A minibinder against nitrogen fixation protein RnfB

The starting design is a helical minibinder of 70 residues, set against the nitrogen fixation protein RnfB from Neisseriaceae. All structures and binding effects here are model predictions, and experiments might show otherwise.

Target: MPNVQQINQLLPQTQCRECGFSGCLPYAEALVKGEAELNLCAAGGEVVMLDLANVLQRTPKQPEKIQPKTLAWIDETVCIGCTACIRACPVDAIMGASKLMHTVLSDECTGCGLCVAPCPVDCIYLIDVADEFLPRNHYLADQIRVSNEPRFQAAYHAQSRYEQHNARKQRENEARQAKLAAREAANKQPTPNSETSKTAFNPAHLIAQAMAKAQAQQNQRVVPNNRADFQQIQIQKAQEKAAYSRAMMKMQYGNEDEKAVALAWLREYKLAQEEKLNQ

Starting binder: MLPQQIVQEIYKEMKKNLDDEEFDKFHSFQGEDFEDEEELEKKSEKYKGKKLYIYIYIFFKILYKIYKNR

This is the structural model for those sequences.
């Protein structure tokens, strides 16, 4: 009977959630329990389905869908630096700073697409590539000679990156919880002059904390009334620019149907711009 | 495209030259708010003299250059 790790190793480790599970490992767990169909991995397609059928001793079943191999690409001219895409990437393939431009490490990207929906200005595209397996980097697999097959080298690398990502998030969360616990312990411990009633149960400390919180909130809200309107206008401009860039990319790289849709969009865009000039 | 290639090459060199703890700290700087070069210097000052400092500095200077060229 295969265990969860044996099944998980067969999966591409993109963490894309296209199978309906929260990641590749949860899908593998459900497969072992007999609670999931073996044809749900869109990233792995037929090859993964056949391996799952063989190891689980089940009848092969055509994949429900197959995703093309893609790389995420961020239009840096449109990006507003909101960091949503960094937080969404399961393999740390996106680099950037708040309010600065973001970019994708093309050799680390798995093509999972999780970064696209969170982008508030829709400036992230999935660009079809000829690569048979992603990510392109395999150095984590090469160091320990996991396999000679590119599929499993790529999967091991992606899995390792995901595990490193999760371990970092866990470490950061534990550090945050330790800081909160230390603050609570310090608040419960008496000061060196704990018998002074004003320090032990001093509501001024609670008031000072609340005032600091309110000040931080107020400082975030010191933006004039028209600043919120200005930010919305900047987002709308970025969204329009992203839509134009998407159409231009479809004209360059799309199939005939995608080009036709993009051309129609560009014609409407041009008419809208001409109408603005006549008003 | 060229800035993306430069970032990719720096990332490769960083992985070769940093231990796992340093590499993890570099990822912790992703998404940080740097208002200007002075703030970058402040947030990276405790790493001066370490390999990590060089990579933080170069990396965010590249991002800043991309932003300014918009």
């Amino acid at each position: 009977m295969p265990n969860v790790q044996q099944i998980n190793q067969l999966l591409p480790q993109t963490q894309c959630r296209e199978c309906g599970f929260s990641g590749c490992l949860p899908y593998a767990e459900a497969l072992v329990k007999g609670e999931a169909e073996l044809n749900l991995c869109a990233a792995g397609g037929e090859v993964v389905m056949l391996d799952l059928a063989n190891v689980l001793q089940r009848t092969p079943k055509q994949p429900e869908k197959i995703q093309p191999k893609t790389l995420a690409w961020i239009d840096e001219t449109v990006c507003i630096g909101c960091t949503a895409c960094i937080r969404a990437c399961p393999v740390d393939a996106i680099m950037g700073a708040s309010k600065l431009m973001h970019t994708v490490l093309s050799d680390e990207c798995t093509g999972c697409g999780l970064c696209v929906a969170p982008c508030p200005v829709d400036c992230i595209y999935l660009i079809d590539v000829a690569d048979e397996f992603l990510p392109r980097n395999h150095y984590l697999a090469d160091q320990i000679r996991v396999s000679n097959e590119p599929r499993f080298q790529a999967a091991y690398h992606a899995q390792s990156r995901y595990e490193q990502h999760n371990a970092r998030k866990q470490r950061e969360n534990e550090a945050r919880q330790a800081k909160l616990a230390a603050r609570e312990a310090a608040n419960k411990q008496p000061t060196p002059n704990s018998e002074t009633s004003k320090t032990a149960f001093n509501p001024a400390h609670l008031i000072a904390q609340a005032m600091a919180k309110a000040q931080a909130q107020q400082n975030q809200r010191v933006v004039p009334n028209n600043r919120a309107d200005f930010q919305q206008i900047q987002i709308q401009k970025a969204q329009e620019k992203a839509a134009y860039s998407r159409a231009m990319m479809k004209m360059q790289y799309g199939n005939e149907d995608e080009k036709a849709v993009a051309l129609a969009w560009l014609r409407e865009y041009k008419l809208a711009q001409e109408e603005k000039l006549n008003q | 495209m060229l800035p993306q290639q430069i970032v990719q090459e720096i990332y490769k060199e960083m992985k070769k030259n940093l231990d796992d703890e340093e590499f993890d700290k570099f990822h912790s700087f992703q998404g940080e708010d740097f208002e200007d070069e002075e703030e970058l210097e402040k947030k990276s000052e405790k790493y001066k003299g370490k390999k990590l400092y060089i990579y933080i500095y170069i990396f965010f200077k590249i991002l800043y250059k991309i932003y300014k060229n918009r």

The binder gathers around the target segment from Met95 to Leu105. Its first helix lays Val7 and Tyr11 against Met95 and nearby residues, and its fourth helix covers Ala97, Leu100 and Met101 with largely nonpolar side chains. The binder loop from Gln30 to Asp33 hydrogen bonds to the backbone of target Gly96 and Ser98, while the second helix faces target Arg168 and Arg171. Throughout, residues numbered up to 70 are the binder's, and all higher numbers are the target's.

Trial 1. Q8M/S28N replaces Gln8, which rests on target Leu105, and Ser28, which grazes Arg168 and Glu172. Following these replacements, the binder is predicted to bind about as tightly as the starting design, which remains the running best. Met8 touches Leu105 and Asp107, and Asn28 hydrogen bonds to Glu172. The binder also shifts and loses the backbone bond between its Gly31 and target Gly96, so gains and losses may cancel.

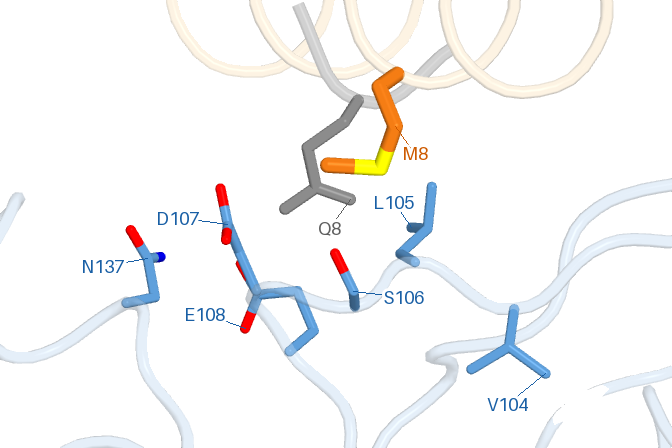
Q8M, with the old side chain in gray, the new one in orange and target residues, including Leu105 and Asp107, in blue. Dashes in these pictures mark polar contacts in a single prediction; the text counts only contacts that most of the models share.

Trial 2. Y11E/K15F/D24E alters the first two helices. Tyr11 lies against target Met95, Leu105 and Glu108 and hydrogen bonds to Arg161, Lys15 touches Tyr139, and Asp24 meets Arg168 and forms a salt bridge with Arg171. Introduced into this binder, the set is a large predicted setback for binding and is dropped. The variant cannot be placed reliably on the target. Trading an aromatic ring for a carboxylate near Glu108 is a plausible cause, though the three effects cannot be separated.

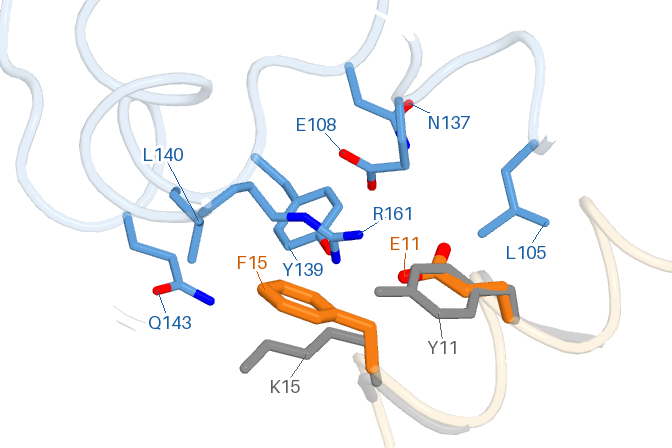
Y11E and K15F, with the variant laid onto the earlier design's pose, near target Leu105, Glu108, Tyr139 and Arg161.

Trial 3. P3F replaces a proline in the first helix that has no steady contact with the target. In the P3F variant, predicted recognition is greatly improved, and it becomes the running best. Phe3 lies against target Glu76, Met101, His102 and Thr103. Elsewhere, binder Leu63 gains contact with Ala97 and Gln30 leaves Ile86. The broad ring probably buries a surface that proline is too short to reach.

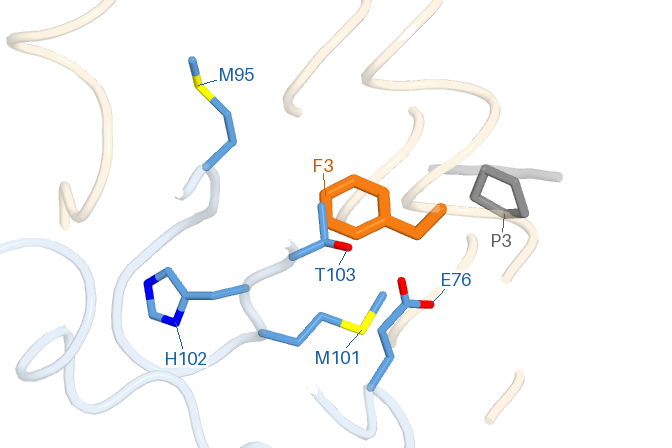
P3F beside target Glu76, Met101, His102 and Thr103.

Trial 4. F26E/Q30V/R70M replaces two residues that touch target Met95, Phe26 and Gln30, the latter also hydrogen bonded to the Gly96 backbone. The third, Arg70, touches Thr77 and bonds to the backbone of Glu76 and Cys79. Following these replacements, the binder is expected to bind far less tightly, and the running best stands. No dependable binding arrangement emerges. Lost hydrogen bonds and a new charge beside the nonpolar Met95 could each contribute.

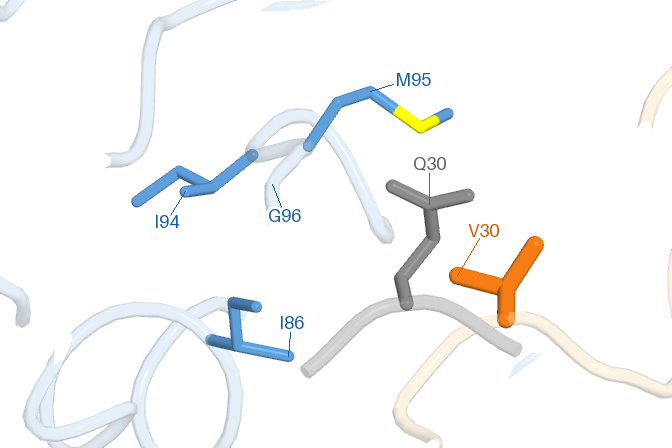
Q30V, with the variant laid onto the earlier design's pose, near target Ile86, Met95 and Gly96.

Trial 5. F60Y/I66M/R70F changes Phe60, which rests on target Ala97, Ile66, which rests on Met101, and Arg70, with its bonds to Glu76 and Cys79. Introduced together, these are a large setback for modelled binding and are not kept. Tyr60 still meets Ala97, but Met66 only brushes Met101, and Phe70 lies on Thr77 and Met101 without hydrogen bonding. A phenyl ring cannot donate to backbone carbonyls as arginine does, which may explain the loss, along with looser packing at position 66.

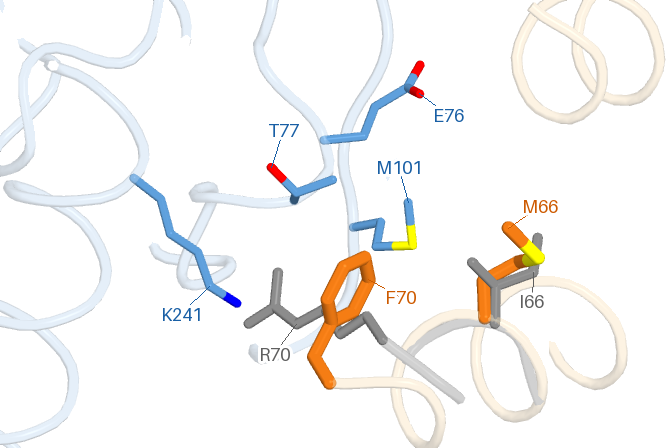
R70F and I66M, with the old binder laid onto the new pose, near target Glu76, Thr77 and Met101.

Trial 6. K15L/H27L replaces Lys15, against target Tyr139, and His27, against Asp92 and Arg168. In this variant, computed recognition is improved over the running best, and both leucines are carried forward. They keep the old contacts, and Leu27 also reaches Met95 as binder Phe26 leaves it. Asp24 adds a salt bridge to Arg168. Better nonpolar packing and the added ion pair may both help, but neither replacement can be credited alone.

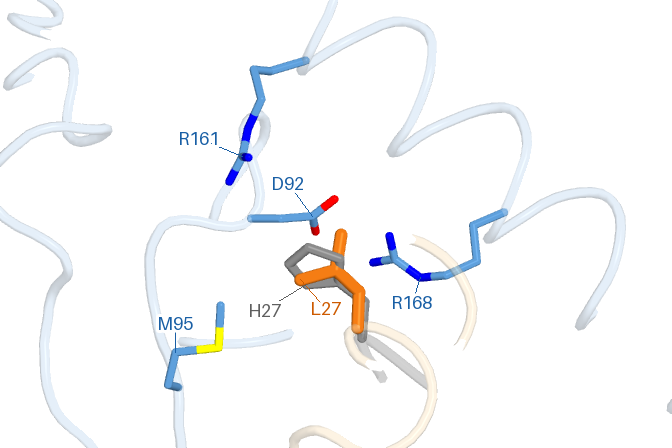
H27L among target Asp92, Met95, Arg161 and Arg168.

Trial 7. F3I/V7I replaces Phe3, on target Glu76 and the strand from Met101 to Thr103, and Val7, on Met95 and Thr103. Following this pair, the binder is predicted to bind far less tightly, so the running best is unchanged. Ile7 keeps valine's partners, but Ile3 misses His102 and Thr103. The binder shifts, its Met1 leaving Trp73 and its Gln4 leaving Thr103. Isoleucine probably covers the ring's site poorly, though extra bulk at position 7 may also matter.

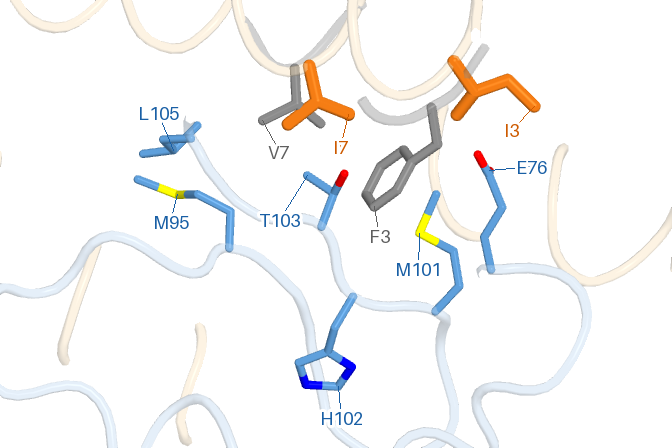
F3I and V7I near target Glu76, Met95, Met101, His102 and Thr103.

Trial 8. V7Q/Q30I changes two neighbors of target Met95: Val7, which also touches Thr103, and Gln30, which bonds to the Gly96 backbone. Introduced into this binder, the pair is a severe predicted setback and is discarded. The variant has no well-defined position on the target. An amide in a nonpolar site and the removal of a hydrogen-bonding side chain are both possible causes.

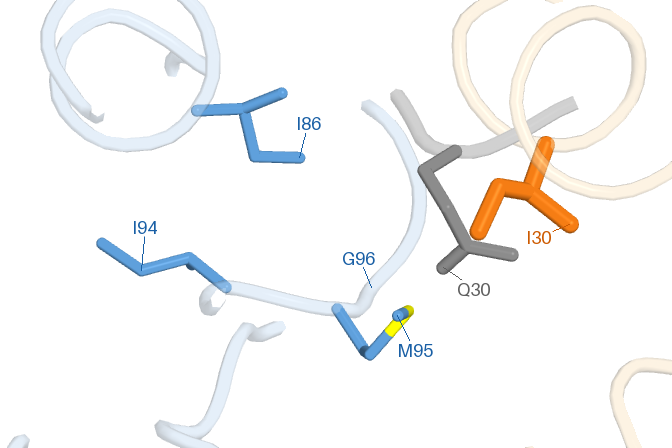
Q30I, with the variant laid onto the earlier design's pose, near target Ile94, Met95 and Gly96.

Trial 9. Y67S replaces a fourth-helix tyrosine that leans on target Leu100. In the Y67S variant, modelled recognition is about equal to that of the running best, which keeps its place. Ser67 still touches Leu100 and hydrogen bonds to the Met101 backbone, while binder Tyr11 loses a hydrogen bond to Tyr139. The ring appears dispensable, perhaps because the new bond offsets the smaller surface.

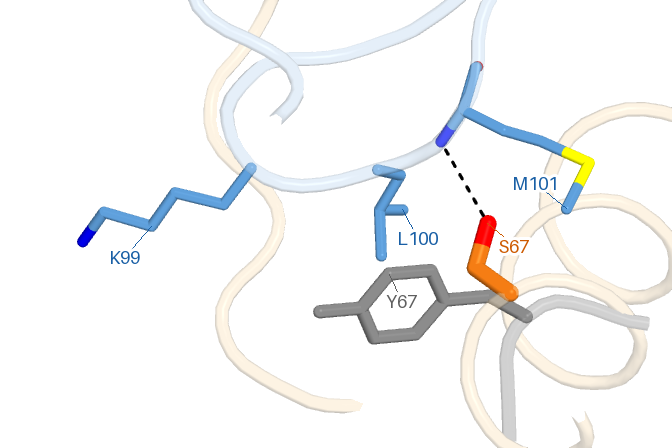
Y67S beside target Lys99, Leu100 and Met101.

Trial 10. Q30I, now alone, replaces the loop glutamine that touches target Met95 and bonds to Gly96. Following Q30I, the binder is expected to bind far less tightly, and Gln30 stays. Ile30 touches Met95 but cannot make the side-chain hydrogen bond. The binder shifts, its Gly31 loses the backbone bond to Gly96, and its first helix meets Met211, Lys213 and Ala214. The amide probably holds the loop in register, and its loss could suffice to explain trial 8.

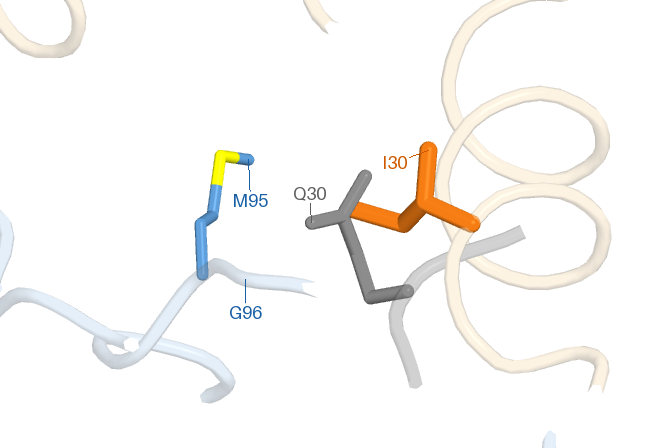
Q30I, with the old binder laid onto the new pose, beside target Met95 and Gly96.

Trial 11. Q8E replaces Gln8, which in the running best hydrogen bonds to the backbone and side chain of target Ser106. Introduced into this binder, it is a roughly neutral change for predicted binding and is not adopted. Glu8 keeps those bonds and adds contact with Leu105. Glutamate resembles glutamine in shape and also accepts hydrogen bonds, which probably accounts for the tie.

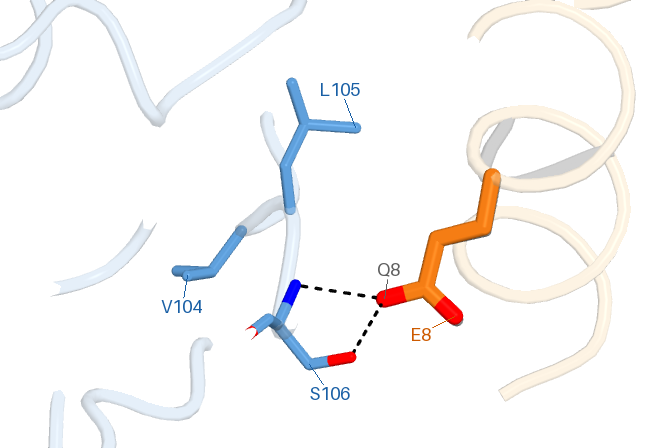
Q8E beside target Val104, Leu105 and Ser106.

Trial 12. F3Y adds a hydroxyl to the ring lying on target Glu76, Met101, His102 and Thr103. In the F3Y variant, predicted recognition is poorer than in the running best, so Phe3 stays. Tyr3 keeps the strand contacts and bonds to Glu76 through its backbone. Binder Tyr11 loses its bond to Tyr139, but that also happens in the neutral trial 9. The contacts do not clearly explain the result, although partly burying a hydroxyl may carry a cost.

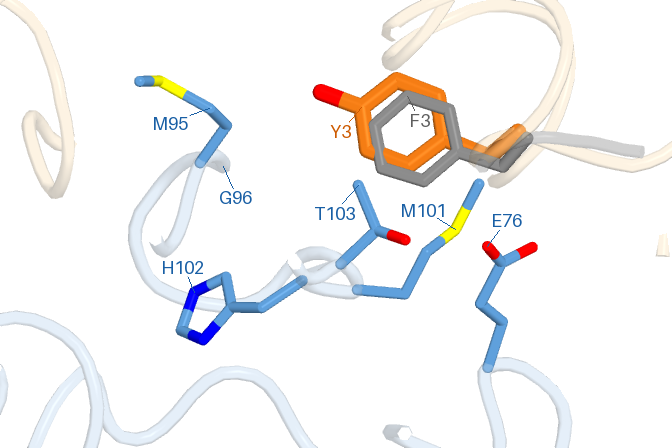
F3Y near target Glu76, Met101, His102 and Thr103.

Trial 13. Q8E/L63V/Y67S replaces Gln8, bonded to target Ser106, Tyr67, on Leu100, and Leu63, which spans Gly96, Ala97, Leu100 and Met101. Following these replacements, the binder is computed to bind about as tightly as the running best, and none is kept. Glu8 and Ser67 hydrogen bond as they do singly, while Val63 reaches only Leu100. Either leucine's wider reach matters little, or new contacts from Ser67 and Arg70 to Met101 compensate.

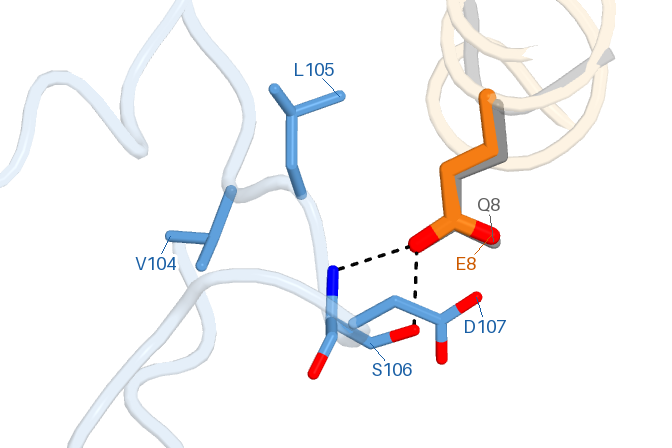
Q8E near target Leu105, Ser106 and Asp107.

Trial 14. D24S removes the carboxylate that pairs with target Arg168 and Arg171. Introduced into this binder, it is an essentially neutral change for modelled binding, and Asp24 remains. Ser24 hydrogen bonds to Arg171, and binder Ser28 gains a bond to Glu172. Surface salt bridges compete with water and often yield little net energy, so these bonds may be adequate substitutes.

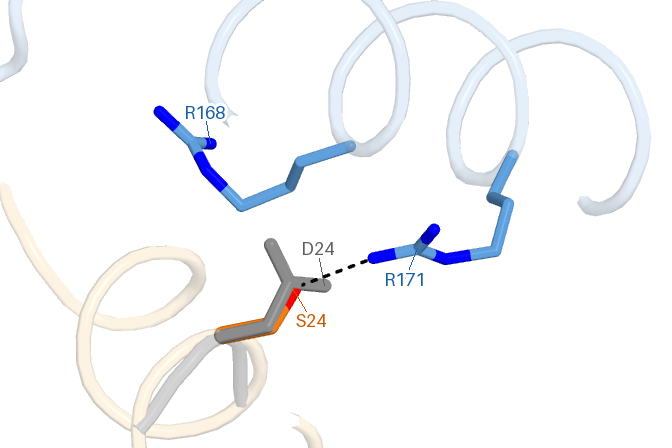
D24S, with the old binder laid onto the new pose, beside target Arg168 and Arg171.

Trial 15. L63I moves the branch point of the side chain covering target Gly96, Ala97, Leu100 and Met101. In the L63I variant, predicted recognition about matches that of the running best, which is retained. Ile63 touches the same residues, although binder Gln4 loses contact with Thr103. As in trial 13, the site seems tolerant of different aliphatic shapes.

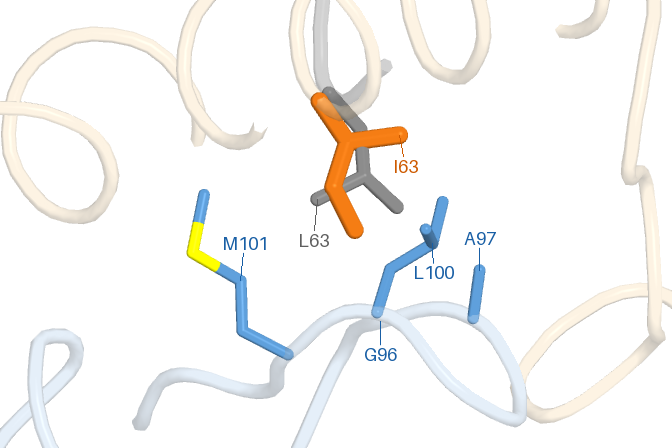
L63I, with the old binder laid onto the new pose, among target Gly96, Ala97, Leu100 and Met101.

Trial 16. Q8A/Q30L replaces two glutamines, Gln8 bonded to target Ser106 and Gln30 bonded to Gly96 beside Met95. Following this pair, the binder is predicted to bind far less tightly, and both glutamines stay. The binder is displaced, with Ala8 on Val78, Leu30 on Pro120 and the bond from Gly31 to Gly96 broken. Loss of the Gln30 amide is the likely cause given trial 10, though Q8A may add to it.

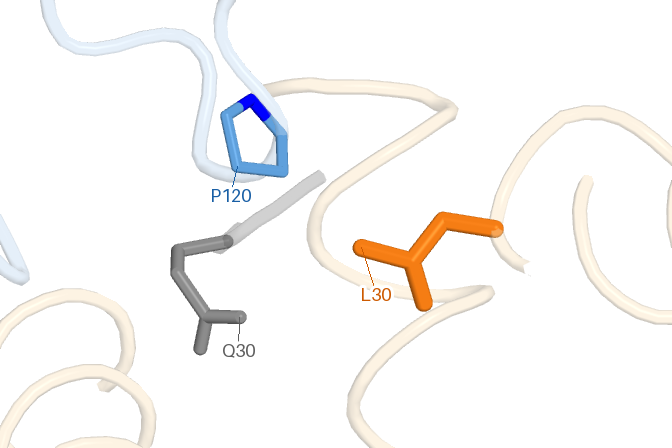
Q30L, with the old binder laid onto the new pose, beside target Pro120.

Trial 17. L15V/D33E/F59H replaces Leu15, on target Tyr139, Asp33, in a salt bridge with Lys99, and Phe59, on Met95 and Gly96. Introduced into this binder, the set is an improvement for predicted binding and becomes the running best. Val15 stays on Tyr139, Glu33 keeps the salt bridge and also touches Ser98, and His59 retains only Met95. Binder Val7 loses contact with Thr103, and Leu27 with Met95. The longer acid may fit the target loop better, but the contacts neither explain the gain well nor single out a replacement.

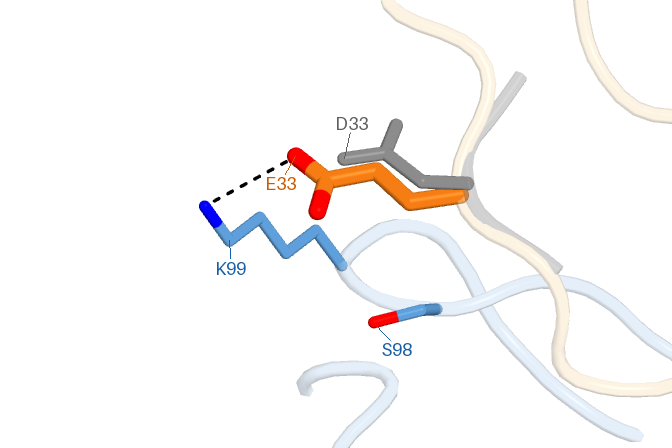
D33E beside target Ser98 and Lys99.

The best design overall is that of trial 17, which differs from the start by P3F/K15V/H27L/D33E/F59H. It is predicted to bind far better than the starting design, and its interface is modelled with confidence.

Final binder: MLFQQIVQEIYKEMVKNLDDEEFDKFLSFQGEEFEDEEELEKKSEKYKGKKLYIYIYIHFKILYKIYKNR

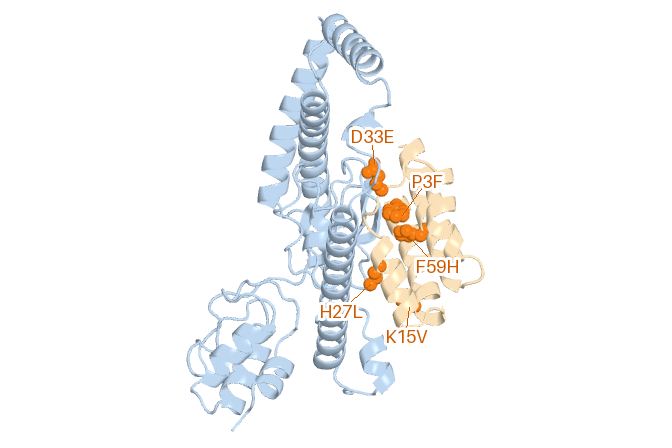
The whole final complex, with the target in pale blue, the binder in pale orange and the side chains that differ from the start as orange spheres.

Against this target, the predictions most clearly favor two binder residues. Position 3 calls for phenylalanine against target Met101 and Thr103, and position 30 for glutamine, bonded to the Gly96 backbone beside the backbone pairing made by binder Gly31 and Glu32. On the weaker evidence of combined replacements, they favor keeping Val7 on target Met95, Tyr11 by Leu105, Glu108 and Arg161, and Arg70 at the backbone of Glu76 and Cys79. Similar evidence supports aliphatic side chains at positions 15 and 27, and glutamate at 33, facing target Lys99, in company with histidine at 59.

There is more freedom at binder positions 8, 24, 63 and 67, where the contacts can change with little predicted effect. The predictions argue against tyrosine at position 3, and probably isoleucine too. Most consistently, they disfavor an aliphatic side chain at position 30, since every variant carrying one is computed to bind far less tightly.